Substitutions in a minibinder against a carboxypeptidase regulatory-like domain-containing protein

The target is a carboxypeptidase regulatory-like domain-containing protein from a Planctomycetaceae bacterium.

Target sequence: MRTLRFLSLTLLTLSLGGCGGGPNDSVTVAPVSGVVKLDGSPLPDAVITFYPEKGPTGIGMGDSSGAFIVKTNGQKGAPVGKCKVTVVAANQAGEVPEMDGNEAEYAKKTRLNAKYSSPETTDLIIDVTAEGNQNLQLDLDT

Starting binder sequence: EEEEDIEEFEEMLDGLDSDDVQETKEQIRDQFREYLEKRKGDDGKKSTKRIFYVFYIALKNIIKYKKSS

Modelled complex:
């Protein structure tokens, strides 16, 4: 009776392990990390934002090597599902202008394609799996 | 030092009309604090203001998107 009966065991284990805590008003998150590159070179000090179709936004901060780890509401991970991804990077000139909501002009100063600065224009789409997406590589263009 | 930078960042956040996105503001604030702690091993001070700016733009984008959805 070798196949008897992992069926019950598998379903019970998966169901009990994760779902007890308040499933309806929170988004399920999974581990997401990776590196951001611009034209093949690491893009340091960038904020990477994951916009799920519904629920809270995942946010990661790239370090000096472009490596990032996404967190959502203080928990490591990005919302599971299809996410639009935006990237905002530090200004090369080192300026900190008064901010009036001029995101497109800021994108030009970073030499990053302006399409990445808004979830409405980005072409970065990451399908976050329940197992997570680690070692992502976001290859961006000027 | 860093607590002063965080307070300055929070003042910038308070300048946004963000009553509907208080949770997002706290998320950004906490991740900014974590980033500063990670940077202490590096140069650390050179572009704290630039990082404020990047987080500020990211937050404004999030707020704008949430209000339109």

All structures and effects on binding described here come from a prediction model, and none is a laboratory measurement.

1. Ile62→His/Tyr65→Met scores level with the starting binder, which remains the working design. Binder Ile62, on helix 3, lies against target strand residues Thr49, Tyr51, Thr57 and Ile59. Histidine keeps only Thr57 but hydrogen bonds to it, perhaps offsetting the lost packing. Binder Met65 covers target Tyr51 and Pro119 as the tyrosine does.

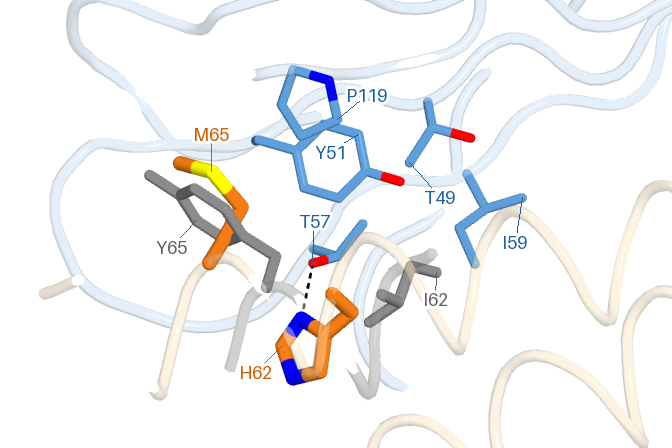
Ile62→His/Tyr65→Met near target Tyr51, Thr57 and Pro119, with old side chains gray, new ones orange and target residues blue. These views use one predicted model apiece and draw its polar contacts as dashes; some don't hold up in repeat predictions, and the text doesn't count them.

2. Arg29→Lys is favored by the calculation and is carried forward. Neither side chain makes lasting contact with the target from this helix 2 position, so the effect is presumably indirect. Binder Lys66 gains a hydrogen bond to the backbone of target Gly55, while binder Arg50 loses its bond to target Asn91. These exchanges do not clearly explain the gain.

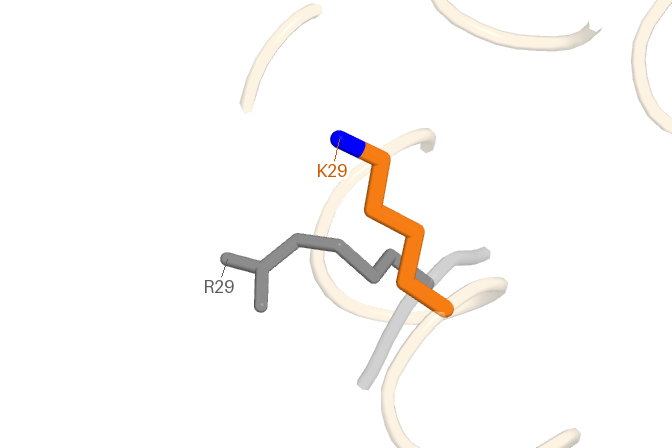
Arg29→Lys, with no target residue near enough to draw.

3. Tyr35→Arg/Val54→Ala/Tyr56→Glu/Lys66→Tyr scores above the working design and replaces it. Binder Arg35 turns a hydrogen bond with target Asp45 into a salt bridge, and binder Arg50 now pairs with the same carboxylate. The smaller Ala54 retains only target Val47, Tyr66 adds contact with target Thr57, and Glu56 stays off the interface. Charge pairing is a plausible source of the gain, though no substitution is isolated.

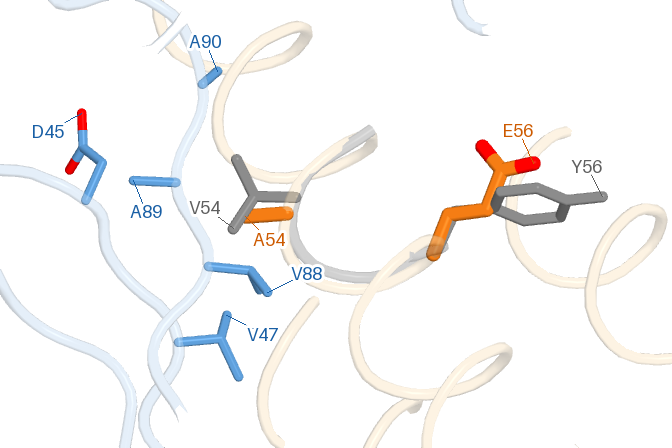
Val54→Ala/Tyr56→Glu with target Asp45, Val47, Val88 and Ala90.

4. Tyr53→Phe/Ala58→Val/Asn61→Phe/Ile62→Met is neither favored nor disfavored, and is not kept. Binder Val58 extends to target Val88, and Phe61 rests against target Ser117 and Ser118. The ring cannot make asparagine's hydrogen bond to the Ser117 backbone, however, and Met62 leaves target Thr49 and Ile59. Gains and losses along helix 3 appear to cancel.

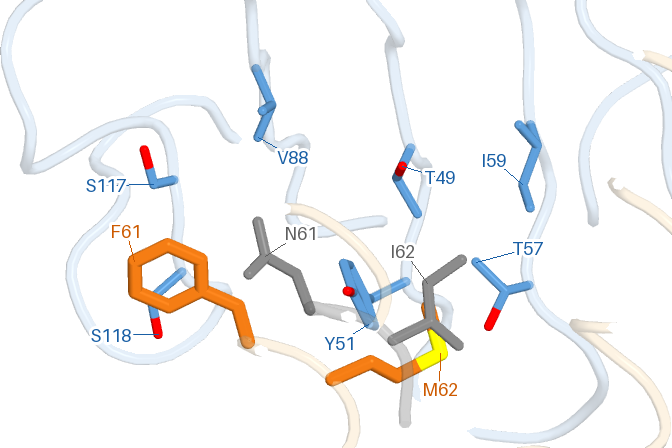
Asn61→Phe/Ile62→Met beside target Thr49, Tyr51, Ser117 and Ser118.

5. Gln31→Met/Lys49→Trp/Ile51→Asn/Asn61→Thr is expected to be a much weaker binder. Met31 and Thr61 give up hydrogen bonds to the target backbone at Ile59 and Ser117, respectively, and Trp49 only grazes target Val96. Binder Asn51 finds new backbone partners in target Asp45, Ala46 and Gly62, but the binder shifts and its Arg35 salt bridge breaks. The new polar contacts seem unable to make up for the old arrangement.

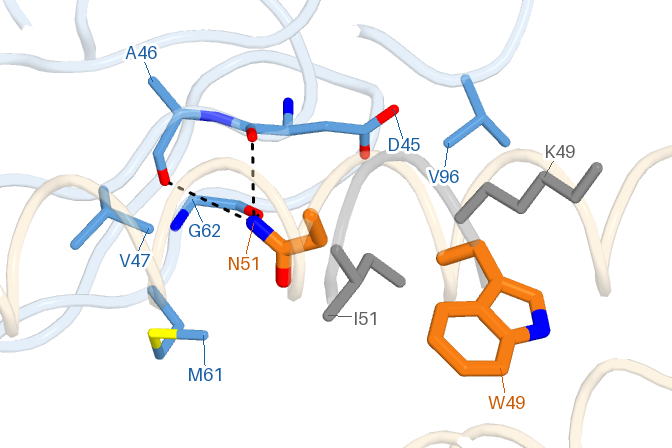
Ile51→Asn/Lys49→Trp with target Asp45, Ala46, Gly62 and Val96.

6. Gln31→Phe/Ile51→Val/Tyr53→Glu is disfavored by the calculation. Binder Phe31 spreads over target Ile59, Met61 and Lys71 but has no amide to bond with the Ile59 backbone. Val51 keeps isoleucine's partners, while Glu53 loses the tyrosine's nonpolar contact with target Val96. Either loss could contribute.

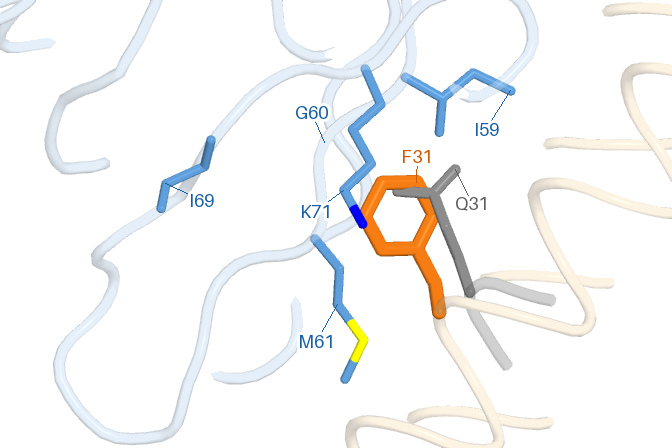
Gln31→Phe near target Ile59, Met61 and Lys71.

7. Gln31→Arg/Phe55→Met/Ile57→Val/Ile62→Val scores below the working design. Binder Arg31 preserves the backbone bond to target Ile59 but brings a positive charge close to target Lys71, with which binder Gln27 loses contact. Met55 adds target Ile59, Val57 trades target Met99 for Ala93, and Val62 withdraws from target Thr49 and Ile59. Repulsion may be responsible, as may the shorter side chains.

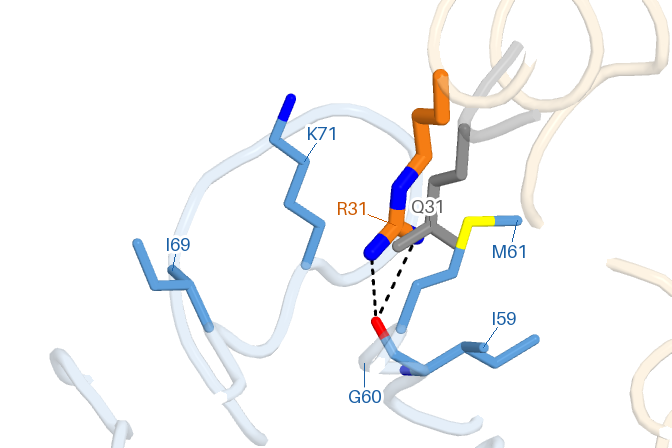
Gln31→Arg beside target Ile59, Met61 and Lys71.

8. Gln27→Asp leaves the prediction about unchanged and is not adopted. From helix 2, binder Gln27 hydrogen bonds to the backbone of a target loop at Lys71, Asn73 and Gly74. Aspartate, which can accept but not donate such bonds, keeps Asn73 and Gly74. New bonds from binder Thr24 to target Thr57 and from binder Gln31 to target Met61 may compensate.

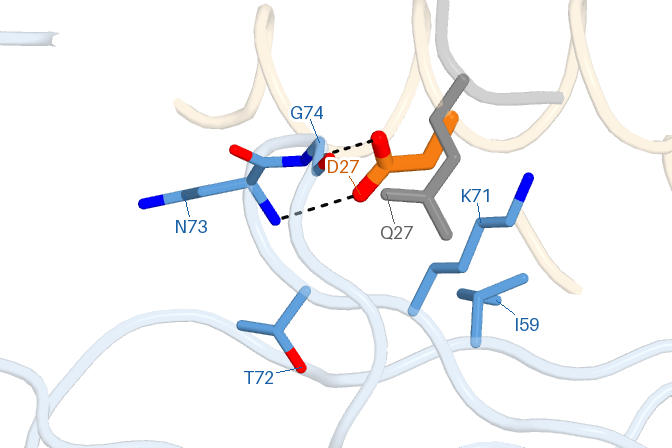
Gln27→Asp with target Lys71, Thr72, Asn73 and Gly74.

9. Gln31→Met/Ile51→Phe/Tyr65→Trp is expected to bind more weakly than the working design. Each new side chain adds packing: Met31 along target Ile59 to Met61, Phe51 against target Val47, and Trp65 against target Thr57. Yet the backbone bonds from binder position 31 to target Ile59 and from binder Tyr66 to target Gly55 disappear. Added nonpolar bulk is apparently not enough here.

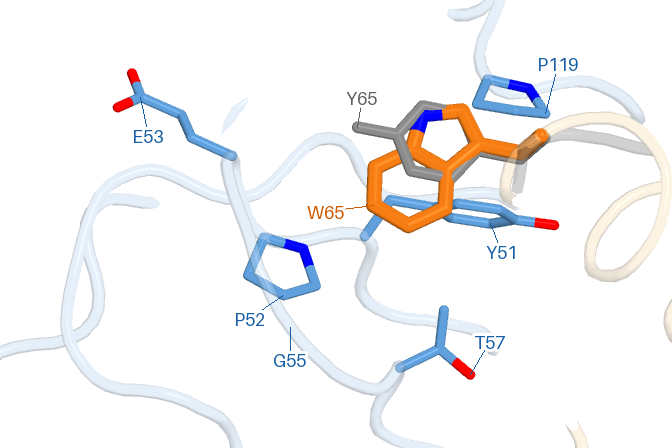
Tyr65→Trp near target Tyr51, Thr57 and Pro119, with the old binder overlaid on the new pose.

10. Ile28→Met/Ala58→Thr/Ser69→Gln is favored, and this mutant becomes the working design. Binder Thr58 spans target Val47 and Thr49, where alanine reaches only Val47. Met28 stays against target Ile59, and the terminal Gln69 has no regular partner. Binder Ser47 also gains a hydrogen bond to target Asp45. Threonine's methyl and hydroxyl may suit this partly polar strand surface, but its share cannot be separated.

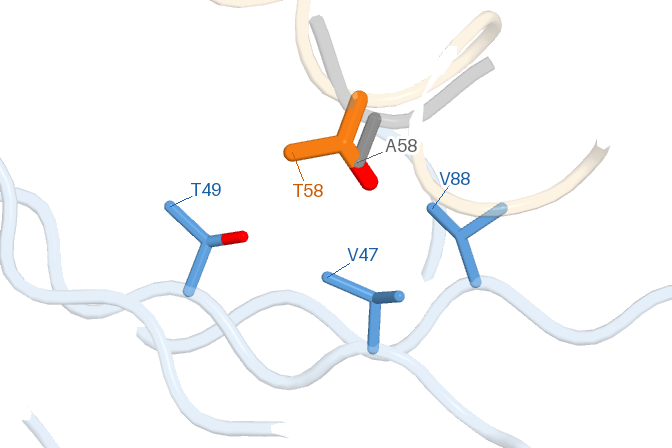
Ala58→Thr among target Val47, Thr49 and Val88.

11. Thr24→Asp/Asn61→Glu scores about the same, so the working design stands. Binder Asp24 hydrogen bonds to target Thr57, which threonine only brushes. Glu61 exchanges the backbone bond with target Ser117 for a bond to neighboring Ser118. The extra hydrogen bonding at position 24 brings no evident benefit in this combination.

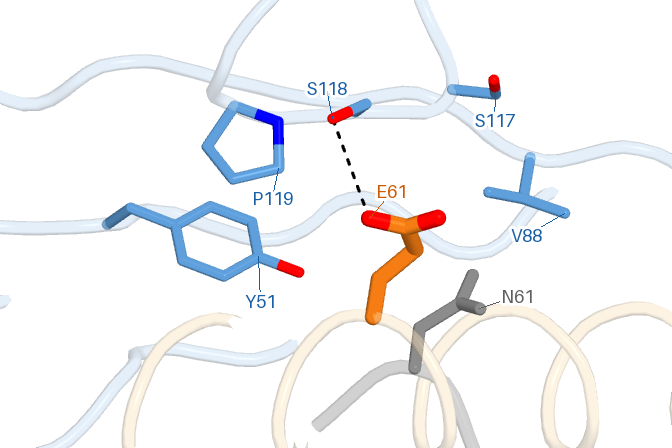
Asn61→Glu near target Ser117, Ser118 and Pro119.

12. Gln27→Asn/Glu34→Asp/Ser47→Tyr/Phe55→Trp is strongly disfavored. The helix 2 substitutions keep their chemistry but are each a carbon shorter: Asn27 no longer bonds to target Asn73 or Gly74, and Asp34 loses the salt bridge to target Lys71. Binder Tyr47 touches target Asp45 without serine's hydrogen bond, and Trp55 puts a larger ring against target Val47 and Met61. The binder moves, possibly through both lost reach and added bulk.

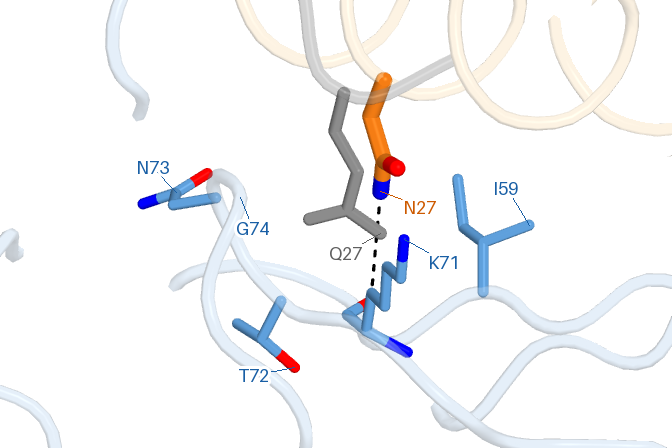
Gln27→Asn beside target Lys71, Asn73 and Gly74.

13. With Glu23→Tyr/Ala54→Val, the calculation shows no real preference, and neither substitution is kept. Binder Tyr23 still leans on target Asn73 but loses the hydrogen bond. Val54 restores the starting side chain and regains target Ala90. Position 54 seems to accept either small nonpolar residue, which suggests alanine is not the main reason for mutant 3's gain.

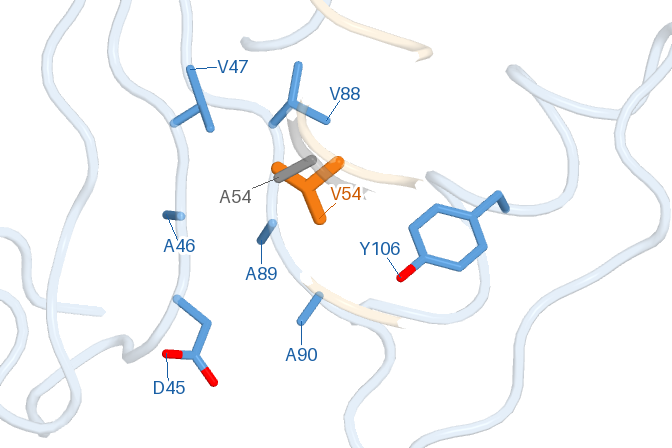
Ala54→Val with target Val47, Val88 and Ala90.

14. Gln27→Lys/Glu34→Ile/Ile51→Ser/Ile57→Met scores far below the working design. Binder Lys27 loses glutamine's bonds to the target loop, and Ile34 cannot pair with target Lys71. Small, polar Ser51 hardly reaches target Asp45 and Met61, while Met57 keeps target Val88 but not Val96. The binder shifts, also losing its Gln31 backbone bond and Arg35 salt bridge, which suggests a general loosening of helix 2.

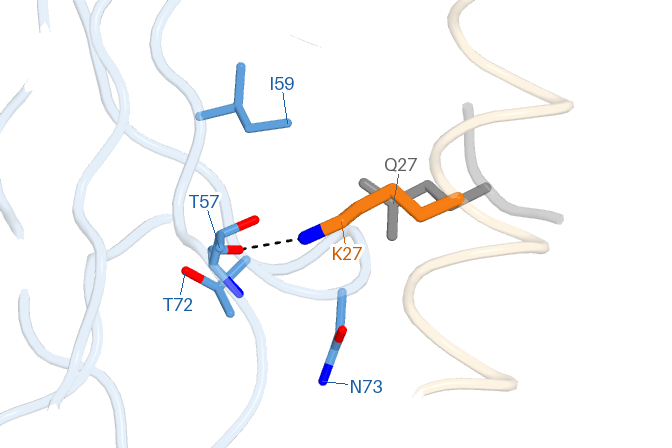
Gln27→Lys near target Ile59, Thr72 and Asn73, with the old binder overlaid on the new pose.

15. Glu1→Ser/Thr24→Asp is expected to be a stronger binder and becomes the working design. Ser1 is off the interface and Asp24 only skims target Thr57 and Ile59, so their own contacts offer no explanation. Elsewhere, binder Tyr65 leaves target Pro119 and bonds to the target backbone at Pro52 and Gly55. The salt bridge from binder Glu34 to target Lys71 is lost, suggesting it is dispensable.

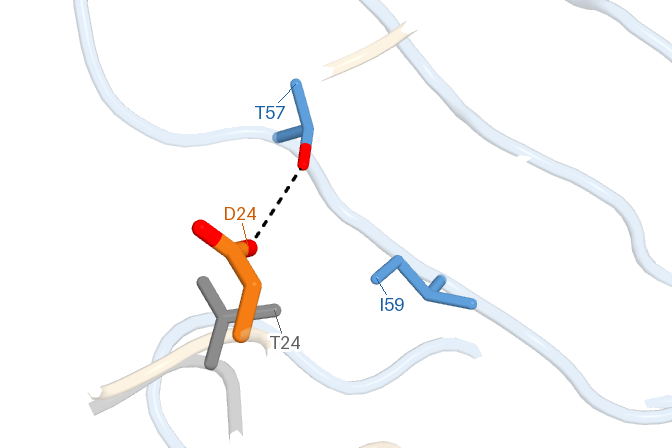
Thr24→Asp with target Thr57 and Ile59.

16. Gln27→Asp, made on the updated working design, is disfavored. Binder Gln27 now bonds to the backbone of target Ile59 as well as Lys71, Asn73 and Gly74, and aspartate again keeps only Asn73 and Gly74. The contrast with mutant 8 may arise because the longer amide now links strand and loop, leaving more to lose.

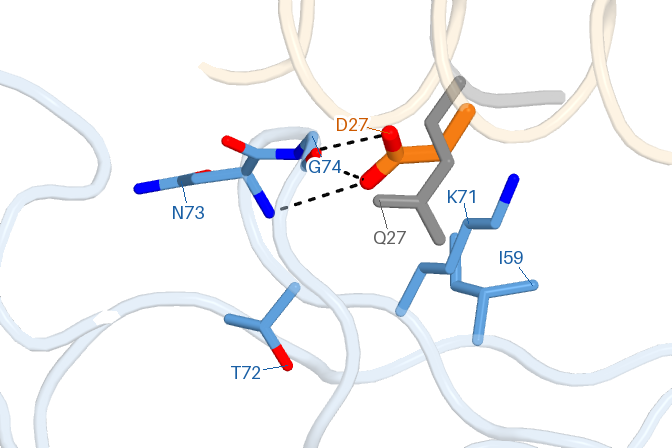
Gln27→Asp beside target Ile59, Lys71, Asn73 and Gly74.

17. Asn61→Glu alone scores on a par with the working design and is not retained. Binder Asn61 bonds to the backbone of target Ser117 and touches Pro119, whereas glutamate engages target Ser118. As in mutant 11, this serine-bearing patch appears to accommodate either polar side chain.

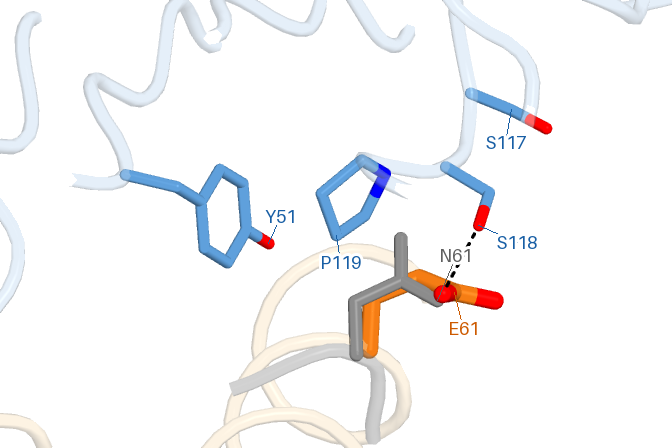
Asn61→Glu with target Tyr51, Ser117, Ser118 and Pro119.

18. Asp24→Glu/Glu34→Ile/Arg50→Phe/Tyr65→Asp is heavily disfavored by the calculation. Binder Phe50 gains target Val96 and Pro97 but gives up the salt bridge to target Asp45. Asp65 keeps only target Tyr51, lacking tyrosine's reach to the Pro52 and Gly55 backbone. Glu24 meets target Ile59, Ile34 has no partner, and binder Glu23 and Gln27 lose their bonds to target Asn73. The lost polar contacts probably outweigh the new packing.

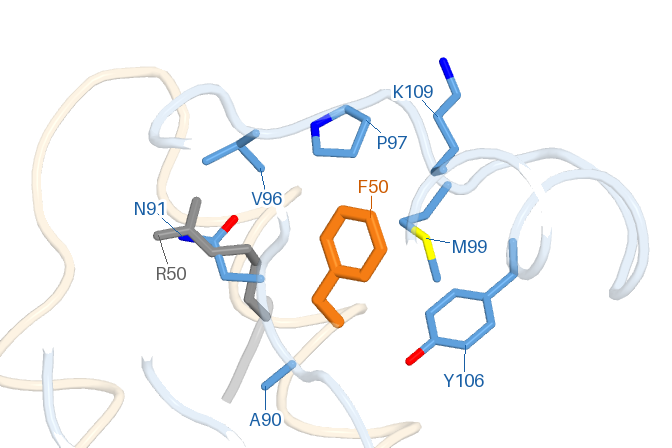
Arg50→Phe near target Ala90, Val96 and Pro97.

19. Gln27→Arg/Arg35→Met/Tyr65→Asp/Tyr66→Ala is expected to be a far weaker binder. Arg27 bonds to target Thr57 in place of glutamine's backbone partners. Binder positions 35 and 50 lose their salt bridges with target Asp45, although binder Arg39 steps in. Replacing the tyrosines removes contacts with target Pro52 and Gly55 to Thr57. With several regions disturbed, no single cause can be assigned.

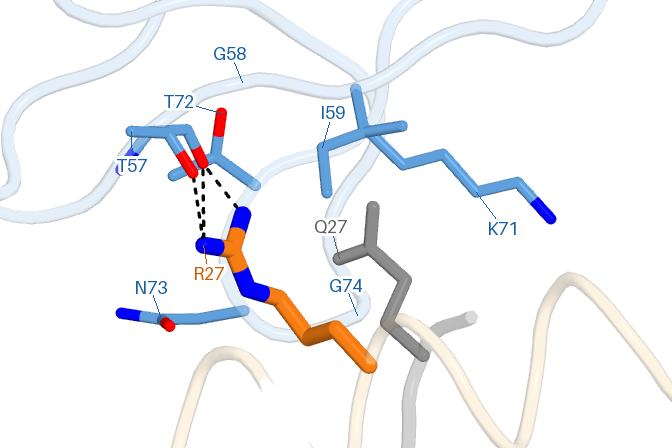
Gln27→Arg with target Thr57, Ile59, Lys71 and Asn73.

The best design overall is mutant 15, which scores far above the start and has a confidently predicted interface. It carries Glu1→Ser/Thr24→Asp/Ile28→Met/Arg29→Lys/Tyr35→Arg/Val54→Ala/Tyr56→Glu/Ala58→Thr/Lys66→Tyr/Ser69→Gln.

Final binder sequence: SEEEDIEEFEEMLDGLDSDDVQEDKEQMKDQFRERLEKRKGDDGKKSTKRIFYAFEITLKNIIKYYKSQ

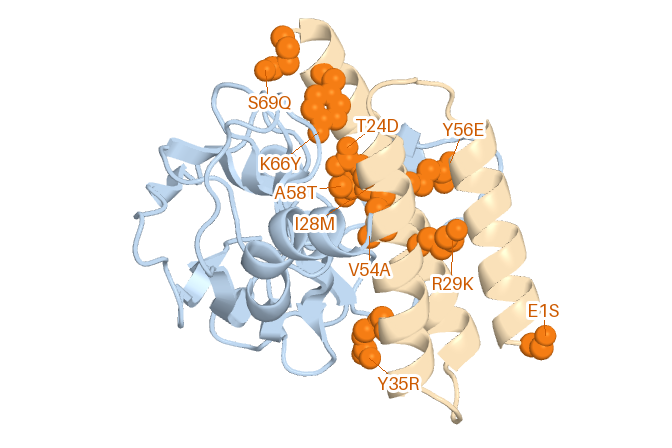
The final complex, with the target pale blue, the binder pale orange and side chains that differ from the start as orange spheres.

The predictions favor a binder that covers the target's strands with moderately sized side chains and surrounds them with polar anchors. On binder helix 2, they favor glutamines at 27 and 31 to bond with the target backbone, and Arg35 to join helix 3's Arg50 at target Asp45. Binder Met28, Ile51, Phe55, Ile57 and Ile62 supply nonpolar cover for target Val47, Ile59, Met61 and Val88, with alanine or valine at binder position 54 and threonine at 58. Binder tyrosines at 65 and 66 combine packing with backbone hydrogen bonds between target Tyr51 and Thr57, while binder position 61 tolerates varied chemistry.

The calculation disfavors mutants that replace binder Gln31 or Ile51, put a positive side chain at 27, shorten Tyr65 to aspartate, or break the salt bridges to target Asp45. These trends come from combined substitutions, so individual contributions remain inferences. Taken together, they suggest avoiding extra hydrophobic bulk when it costs the polar anchors.